# Antibody variants against a bacterial protein

The target is a bacterial Large polyvalent protein associated domain-containing protein, or possibly one domain of it.

Target sequence: MSEQKCRKVYVPVNLDVDAEGNIRPRLIRWIDGRVYEIDRLKHKCRAASTKVGGCGIRYTVMIGGHESFLYNEDEKWFVEAKEQCL

Starting antibody Fv, numbered sequentially along each chain: VH: QVQLQQSGPRLVRPSQTLSLTCAISGDSVSSTSSMWSWIRQSPSRGLEWLGRTYYVDRFYNDYAVSVKSRITVNPDTSRNQFTLQLNSVTPEDTALYYCARIRVDILGPITGLDYWGQGTLVTVSS VL: QSALTQPASVSGSPGQSITISCTGTSSDIGAFDYVSWYQQHPDKAPKVLLYEVSKRASGVSSRFSGSKSGNTASLTISGLQAEDQADYHCSSIARNSPLVFGGGTKLTVL

This is the structural model for those sequences.
Amino acid sequence: MSEQKCRKVYVPVNLDVDAEGNIRPRLIRWIDGRVYEIDRLKHKCRAASTKVGGCGIRYTVMIGGHESFLYNEDEKWFVEAKEQCL
Amino acid sequence: QVQLQQSGPRLVRPSQTLSLTCAISGDSVSSTSSMWSWIRQSPSRGLEWLGRTYYVDRFYNDYAVSVKSRITVNPDTSRNQFTLQLNSVTPEDTALYYCARIRVDILGPITGLDYWGQGTLVTVSS
Amino acid sequence: QSALTQPASVSGSPGQSITISCTGTSSDIGAFDYVSWYQQHPDKAPKVLLYEVSKRASGVSSRFSGSKSGNTASLTISGLQAEDQADYHCSSIARNSPLVFGGGTKLTVL
């Protein structure tokens, strides 16, 4: 049962990439220019988004105390954006 | 019910600092679901966004390029208000100043400016 | 000079429909679906009518509708009433600013 409609929104990201090629997302920029600094990277895995489609490396991150998914889909980064305020 | 109540002087001399306050009731300046903006209106430029403050994990500020070197927007959680300070004013800063709210959600929709203060006409002259 | 272009004035008779245009560029209206429309009566603060192109704010009549095609957004007011006489402003997110406004349109109801 779906309670929350989402859409696929590609976002600018700021990344740290170390000398071994490991990616650590540092922030994303929202549509209105707001900065969401990523407080913590909890986990990453290859996954598909069943809510909005697409697949790639899913980064489970903390933003402002909230857990969110950030997907790297072939070097394009997207989130599952809420369509309605809860 | 959200209300935004503005206060501050209506006459400011050139080269001085314009300072306005927007007191919030029915919401919090530190709400993660709101952004707080200053907008001004003049006959020659119409509505002009000046800057904003918002809270996610700390307060952030964004300012319009046209005023970025002169503007500060300060949240005050203890008084539940936010202020505008615009330094080094000239007569071109004469305008009707508004504070306003935008509702937001983390990775979600962005409303328009849904609540506005009553407006403060600020005249910059000798 | 405003970032978004609106006609300076439009007019209509009670009961008619009118449309107010708001034209930007591929860096604002063309790039984002975040157009808002505001109604402003004399000596009053603006009041939000629509956001995200076509979503009505709480308490706003279904007579107000919005759309967008390419770089142009439109506000349509159906069943014009005398109290619709006001200034109307559009706004959008832009690549170089979180918020830009149109120059405003004066609607006269004849």
């Amino acid at each position: 049962m779906s309670e929350q409609k989402c859409r696929k929104v590609y976002v600018p990201v700021n990344l740290d990439v170390d000398a071994e090629g490991n990616i650590r997302p540092r922030l994303i920029r929202w549509i209105d220019g707001r900065v969401y600094e990523i407080d913590r990277l909890k986990h990453k895995c290859r996954a598909a988004s069943t809510k909005v489609g697409g697949c790639g490396i899913r980064y489970t991150v903390m933003i402002g105390g909230h857990e969110s998914f950030l997907y790297n889909e072939d070097e394009k980064w997207f989130v599952e954006a809420k369509e309605q305020c809860l | 019910q959200v209300q935004l109540q503005q206060s501050g002087p209506r006459l400011v001399r050139p080269s001085q600092t314009l300072s306005l306050t927007c007191a919030i009731s029915g919401d919090s300046v530190s709400s993660t679901s709101s952004m707080w903006s200053w907008i001004r209106q003049s006959p020659s430029r119409g509505l002009e966004w000046l800057g904003r403050t918002y809270y996610v994990d700390r307060f952030y500020n964004d300012y319009a390029v046209s005023v970025k070197s002169r503007i500060t927007v300060n949240p005050d959680t203890s008084r539940n208000q936010f202020t505008l300070q615009l330094n080094s004013v000239t007569p071109e800063d004469t305008a009707l100043y508004y504070c306003a709210r935008i509702r937001v959600d983390i990775l979600g929709p962005i409303t328009g400016l849904d609540y506005w203060g009553q407006g403060t006409l600020v005249t910059v002259s000798s | 000079q405003s970032a978004l272009t609106q006609p300076a004035s439009v007019s209509g008779s009670p009961g008619q429909s009118i449309t107010i245009s708001c034209t930007g560029t591929s860096s604002d209206i063309g790039a984002f679906d975040y157009v808002s429309w505001y109604q402003q009566h004399p000596d009053k603060a603006p009041k939000v009518l629509l956001y995200e192109v076509s979503k009505r704010a709480s308490g706003v009549s279904s007579r107000f509708s919005g759309s967008k095609s390419g770089n142009t957004a439109s506000l349509t007011i159906s069943g014009l009433q005398a109290e619709d006489q006001a200034d109307y402003h559009c706004s959008s997110i832009a690549r170089n600013s979180p918020l830009v406004f149109g120059g405003g349109t004066k609607l006269t109801v004849l």

Every structure and outcome here is a computed prediction, and none comes from a measurement.

1. The starting antibody is the first baseline, meaning the best design so far. VH R58S replaces an arginine that forms a salt bridge with target E37. The design is predicted to bind worse. It has no reliable pose, but serine is probably a poor substitute for a long, positive side chain beside a glutamate.

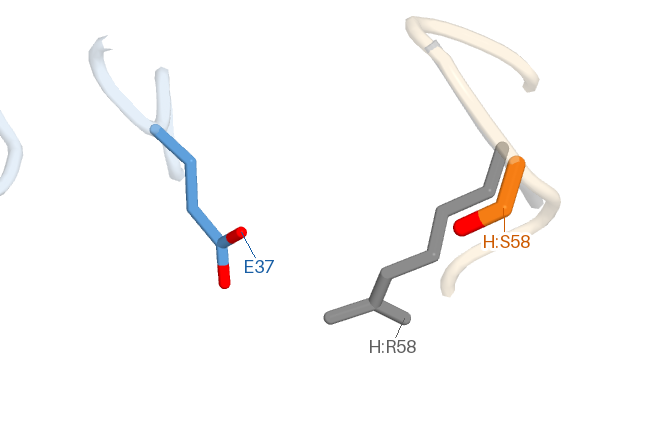
VH R58S, laid onto the baseline pose near target E37, with the old side chain gray, the new one orange and target residues blue. Dashes in these pictures mark polar contacts in a single prediction; the discussion ignores those that don't recur across predictions.

2. VH I110E puts an acid in place of an isoleucine resting against target D32. The predicted effect is neutral, so the baseline stays. The glutamate still touches D32 despite their like charges. Nearby, CDR-H3 loses bonds to target K82 and gains contacts with target I28, R34 and Y36, which may compensate.

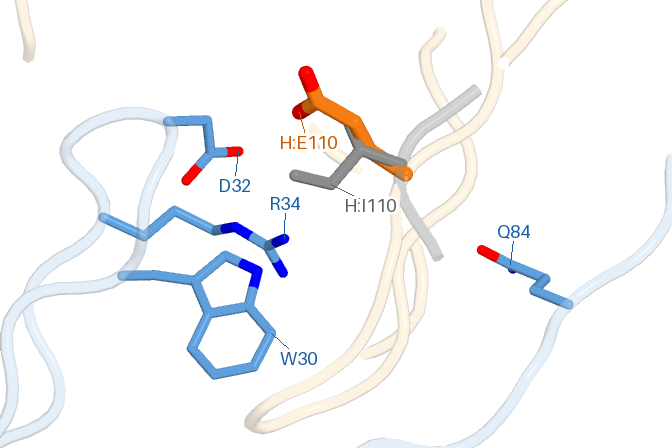
VH I110E among target W30, D32, R34 and Q84.

3. VH Y54V changes a tyrosine that lies against target R34 and hydrogen-bonds to the backbone of target V35. The modelled interface deteriorates sharply. The variant cannot be placed with confidence, though valine plausibly lacks both the broad ring and the hydroxyl that these contacts use.

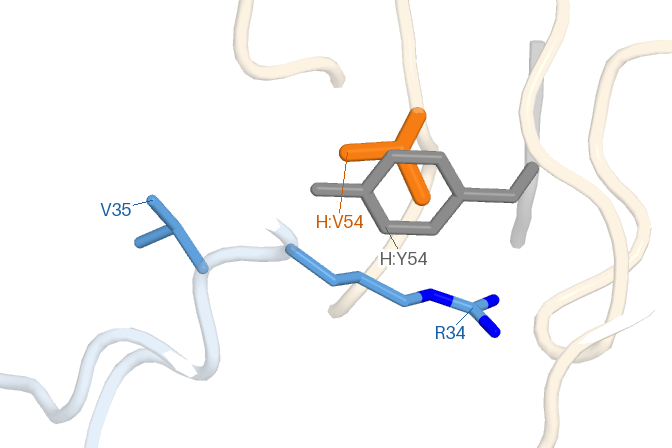
VH Y54V beside target R34 and V35.

4. VH P109N swaps out a CDR-H3 proline nestled along target K82, E83, Q84 and C85. The predicted effect is strongly negative. No dependable pose emerges. Proline restricts the backbone, so it may hold the loop in a shape that fits this stretch.

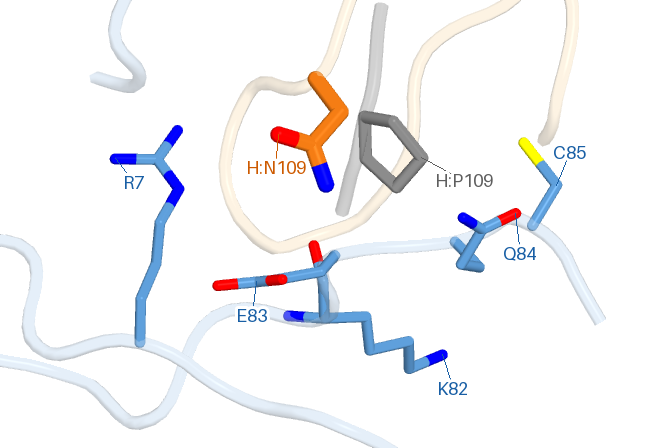
VH P109N, laid onto the baseline pose, with target R7 and K82 through C85.

5. This design combines VH Y54F + VH I106S + VL Y34K. VH Y54 meets target R34 and V35, while VH I106 touches target H66 and bonds through its backbone to target K82. VL Y34 contacts target I31 and hydrogen-bonds to target R7. Predicted binding is worse, and the pose is uncertain. Lost hydroxyls, lost nonpolar surface or a lysine near R7 could each contribute.

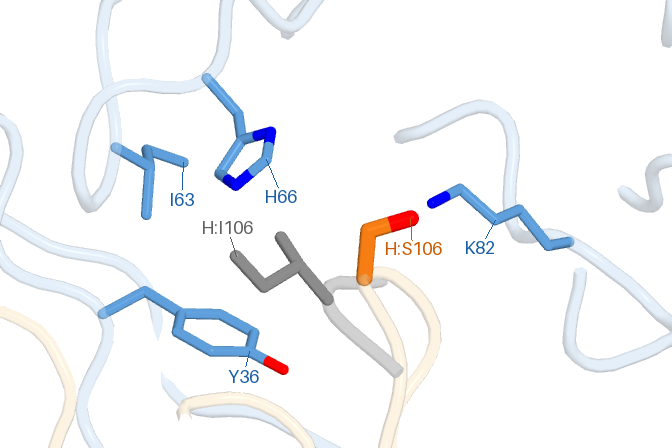
VH I106S, laid onto the baseline pose, with target Y36, I63, H66 and K82.

6. Next comes VH D57T + VH D105E + VL Y34I. VH D57 sits near the like charges of target E37 and D39, VH D105 forms a salt bridge with target K82, and VL Y34 meets target R7 and I31. The modelled interface improves, and all three mutations enter the baseline. VH T57 hydrogen-bonds to E37, VH E105 touches target C85 and bonds through its backbone to target Y36, and VL I34 keeps the I31 contact. VH Y60 also gains a hydrogen bond to E37, and VH I106 reaches target Y36 and I63. Relief of charge repulsion is a plausible reason, but no mutation is tested alone.

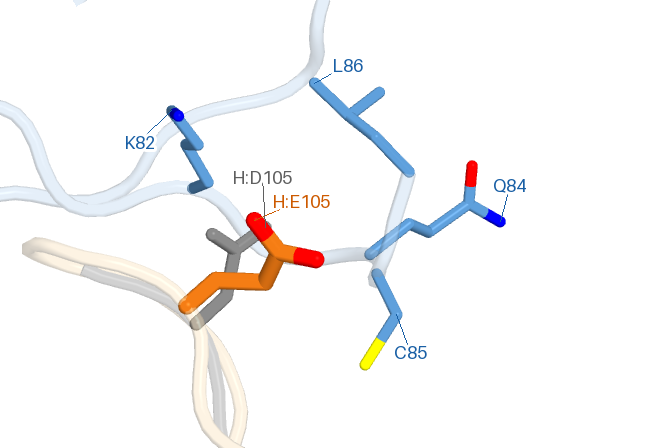
VH D105E with target K82, Q84, C85 and L86.

7. VL I93M alters a CDR-L3 isoleucine that now touches target D32. The predicted effect is negative. Methionine reaches both target I31 and D32, so the contacts do not explain the loss.

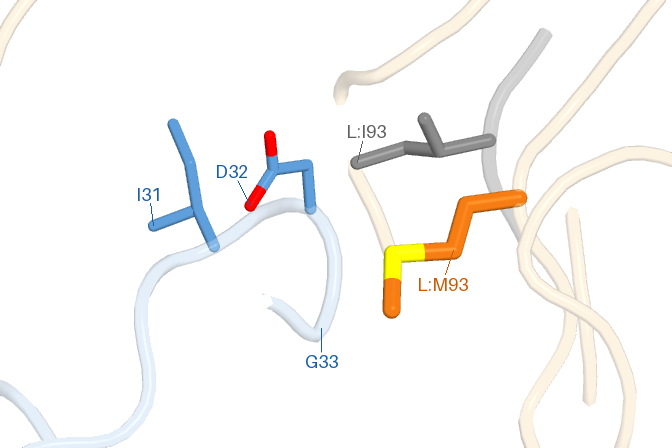
VL I93M next to target I31, D32 and G33.

8. VH L107A shortens a leucine lodged against target W30, Y36 and V79, with backbone hydrogen bonds to target Y36 and K82. This design is predicted to bind far worse. Alanine retains W30, V79 and the K82 bond but loses Y36, and neighbouring loop residues shed contacts too. The hydrophobic patch apparently needs more bulk than a methyl group supplies.

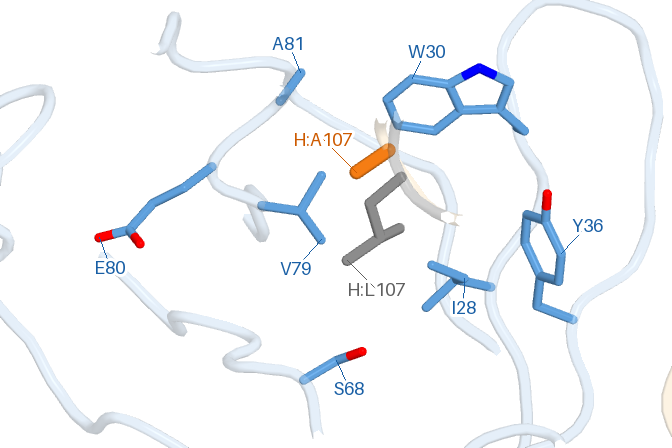
VH L107A among target residues including I28, W30, Y36 and V79.

9. VH M35I replaces a CDR-H1 methionine in contact with target R34. The predicted effect is positive, and the mutation is carried forward. Isoleucine touches the same residue, and the only addition is a like-charge approach between VH R52 and R34. The contacts leave the gain unexplained, although a stiffer side chain may help.

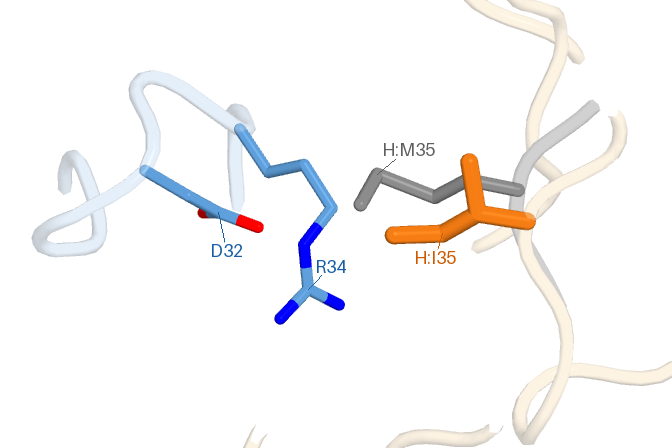
VH M35I near target D32 and R34.

10. VH V104K puts lysine where valine leans on target R34. The modelled interface deteriorates greatly. Lysine still touches R34 but brings a positive charge close to it, while CDR-H3 loses contacts with target I31 and I63. Repulsion probably disturbs the loop.

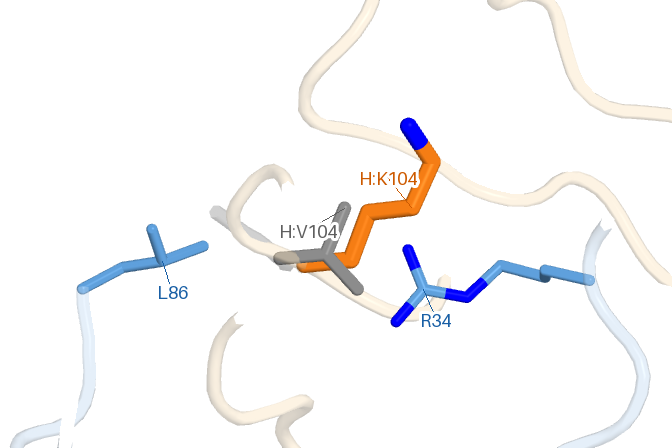
VH V104K with target R34 and L86.

11. VH V104P exchanges that same valine against target R34 for proline. Predicted binding is about the same, and valine stays. Proline preserves the contact while others shift around it, suggesting that a compact, uncharged residue is enough here.

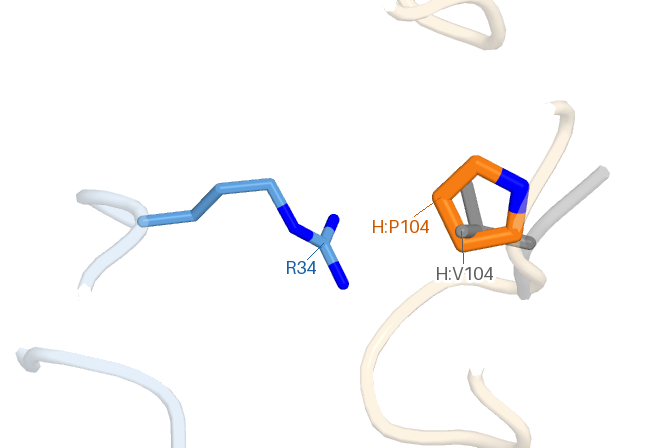
VH V104P beside target R34.

12. VH Y54P revisits the tyrosine that engages target R34 and the V35 backbone. The design is predicted to bind worse. Proline makes no lasting contact, VH I35 leaves R34, and VH R52 loses its bonds to target D32. New contacts form elsewhere, hinting that the antibody settles differently without the tyrosine.

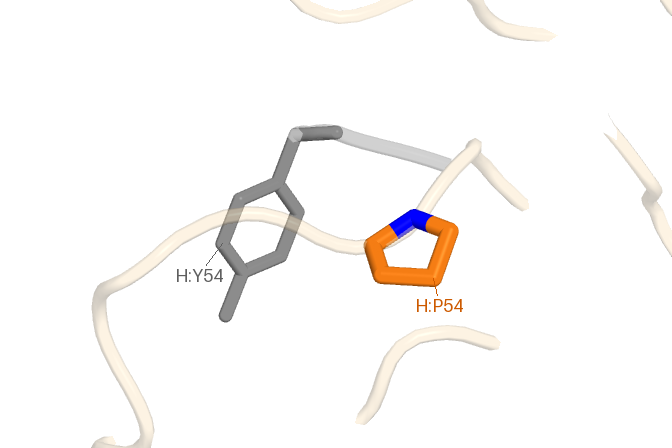
VH Y54P, with the baseline laid onto the new pose and no target residue close enough to draw.

13. VH Y60S removes a ring that touches target V35 and E37 and hydrogen-bonds to the latter. The predicted effect is neutral, leaving the baseline unchanged. Serine has no consistent contact with the target, so the tyrosine's interactions seem to bring little net benefit.

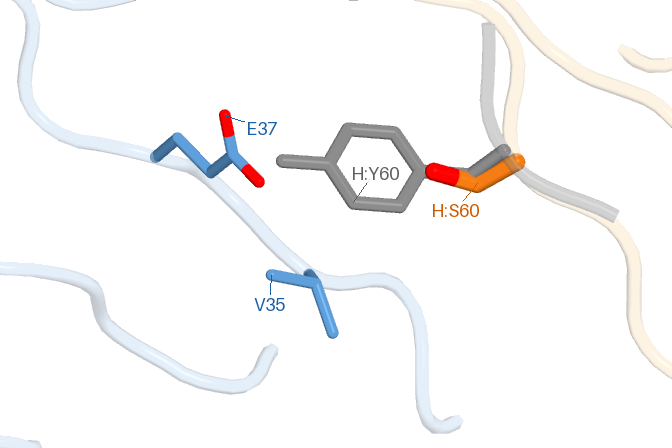
VH Y60S with target V35 and E37.

14. VH Y60H gives the same tyrosine's place against target V35 and E37 to histidine. The modelled interface improves, making this the baseline. Histidine touches both residues without the hydrogen bond. VH R58 now rests against E37, and VH T57 switches its hydrogen bond from E37 to target D39. The smaller ring may let its neighbours fit better while keeping contact that serine cannot.

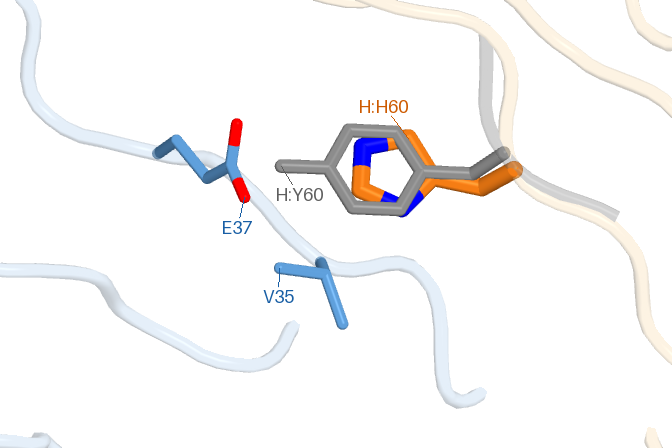
VH Y60H with target V35 and E37.

15. VH G108I adds a side chain to a glycine whose backbone hydrogen-bonds to target W30. A large negative effect is predicted. Isoleucine keeps that bond, adds a backbone bond to target R34 and touches target K82 and Q84, yet the salt bridge from VH R52 to target D32 disappears. The loop may need glycine's small size or backbone freedom to seat properly.

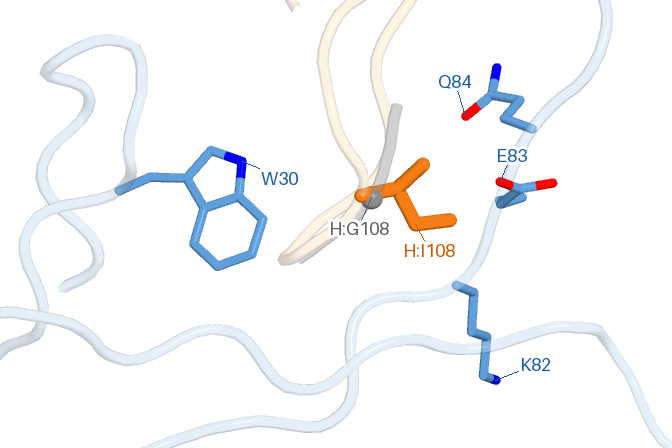
VH G108I among target W30, K82, E83 and Q84.

16. VH T57H replaces the threonine hydrogen-bonded to target D39. The modelled interface holds level, and threonine is retained. Histidine makes a bond to D39 as well and touches target E37, so either polar residue appears to suit this acidic patch.

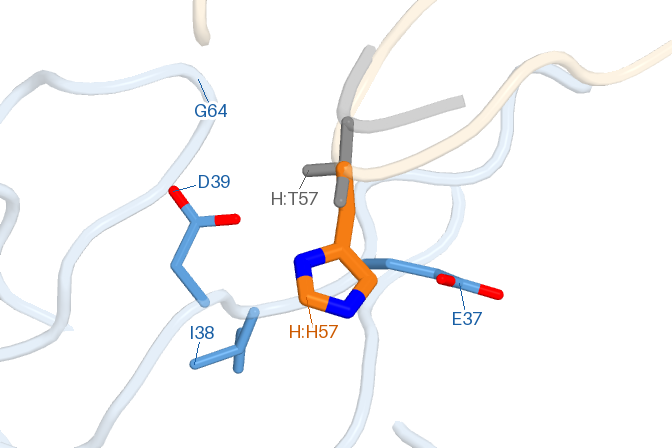
VH T57H near target E37, I38, D39 and G64.

17. VL K55L changes a lysine that initially bonded to the backbone of target E83 but has no persistent contact in the baseline. Predicted binding barely moves, and the mutation is not kept. Leucine meets target Q84, in a contact that seems to add little.

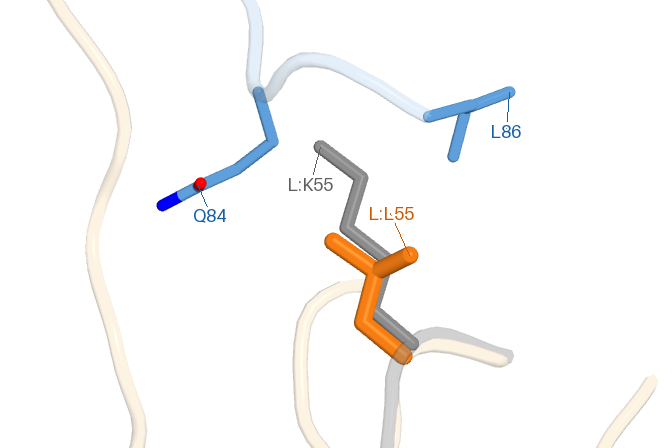
VL K55L with target Q84 and L86.

18. VH R58K substitutes lysine for the arginine that lies against target E37 and forms a salt bridge with it. The predicted effect is neutral, so arginine remains. Lysine touches E37 without the bridge, while VH T57 and H60 gain hydrogen bonds to it. Given the serine result on an earlier baseline, length or positive charge may matter more than the bridge itself.

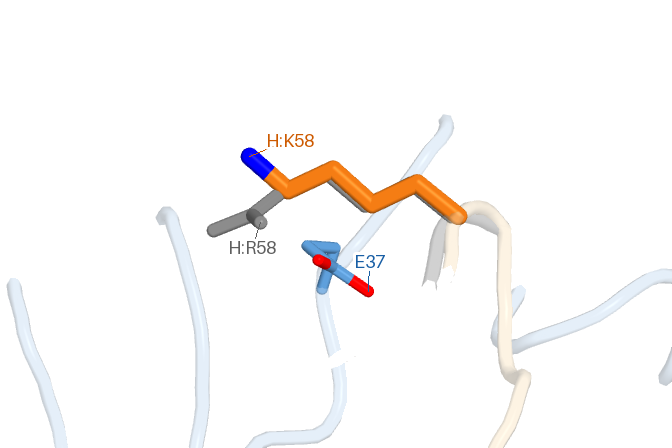
VH R58K beside target E37.

The best overall is design 14, carrying VH M35I + VH D57T + VH Y60H + VH D105E + VL Y34I. It is predicted to bind far better than the start, and its interface is modelled with confidence.

Final sequence: VH: QVQLQQSGPRLVRPSQTLSLTCAISGDSVSSTSSIWSWIRQSPSRGLEWLGRTYYVTRFHNDYAVSVKSRITVNPDTSRNQFTLQLNSVTPEDTALYYCARIRVEILGPITGLDYWGQGTLVTVSS VL: QSALTQPASVSGSPGQSITISCTGTSSDIGAFDIVSWYQQHPDKAPKVLLYEVSKRASGVSSRFSGSKSGNTASLTISGLQAEDQADYHCSSIARNSPLVFGGGTKLTVL

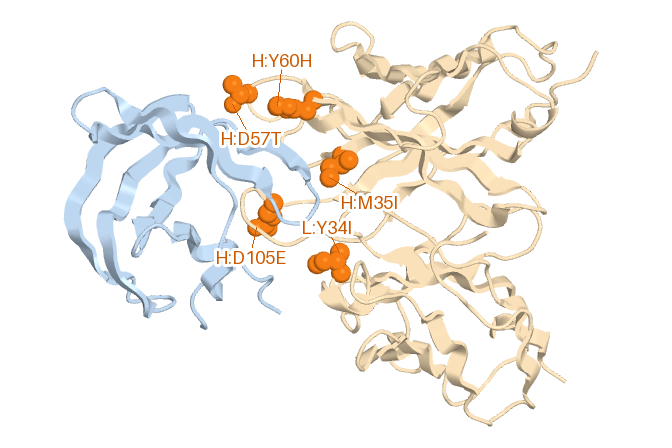
The final complex, with the target pale blue, the antibody pale orange and side chains that differ from the start as orange spheres.

The predictions favor a binder built around CDR-H3 and CDR-H2. In CDR-H3, they favor leucine at VH 107 against target W30, Y36 and V79, followed by glycine at VH 108 and proline at VH 109 along target K82 to Q84. The replacement tried at each is predicted to be very costly. Around target R34, they favor tyrosine at VH 54, isoleucine over methionine at VH 35, and a compact, uncharged residue at VH 104.

Facing the acidic target E37 and D39, the preferred set is threonine or histidine at VH 57, arginine or lysine at VH 58, and histidine at VH 60. The target loop at I31 and D32 is met by a salt bridge from VH R52 and by isoleucines at VH 110, VL 34 and VL 93. VH 110 tolerates glutamate, whereas methionine at VL 93 is predicted to weaken binding.

The models argue against a positive charge at VH 104, serine at VH 58, loss of the VH 54 ring, and trimming or reshaping VH 107 to 109. An acid at VH 57 is probably best avoided too, although that evidence comes only from combined mutations.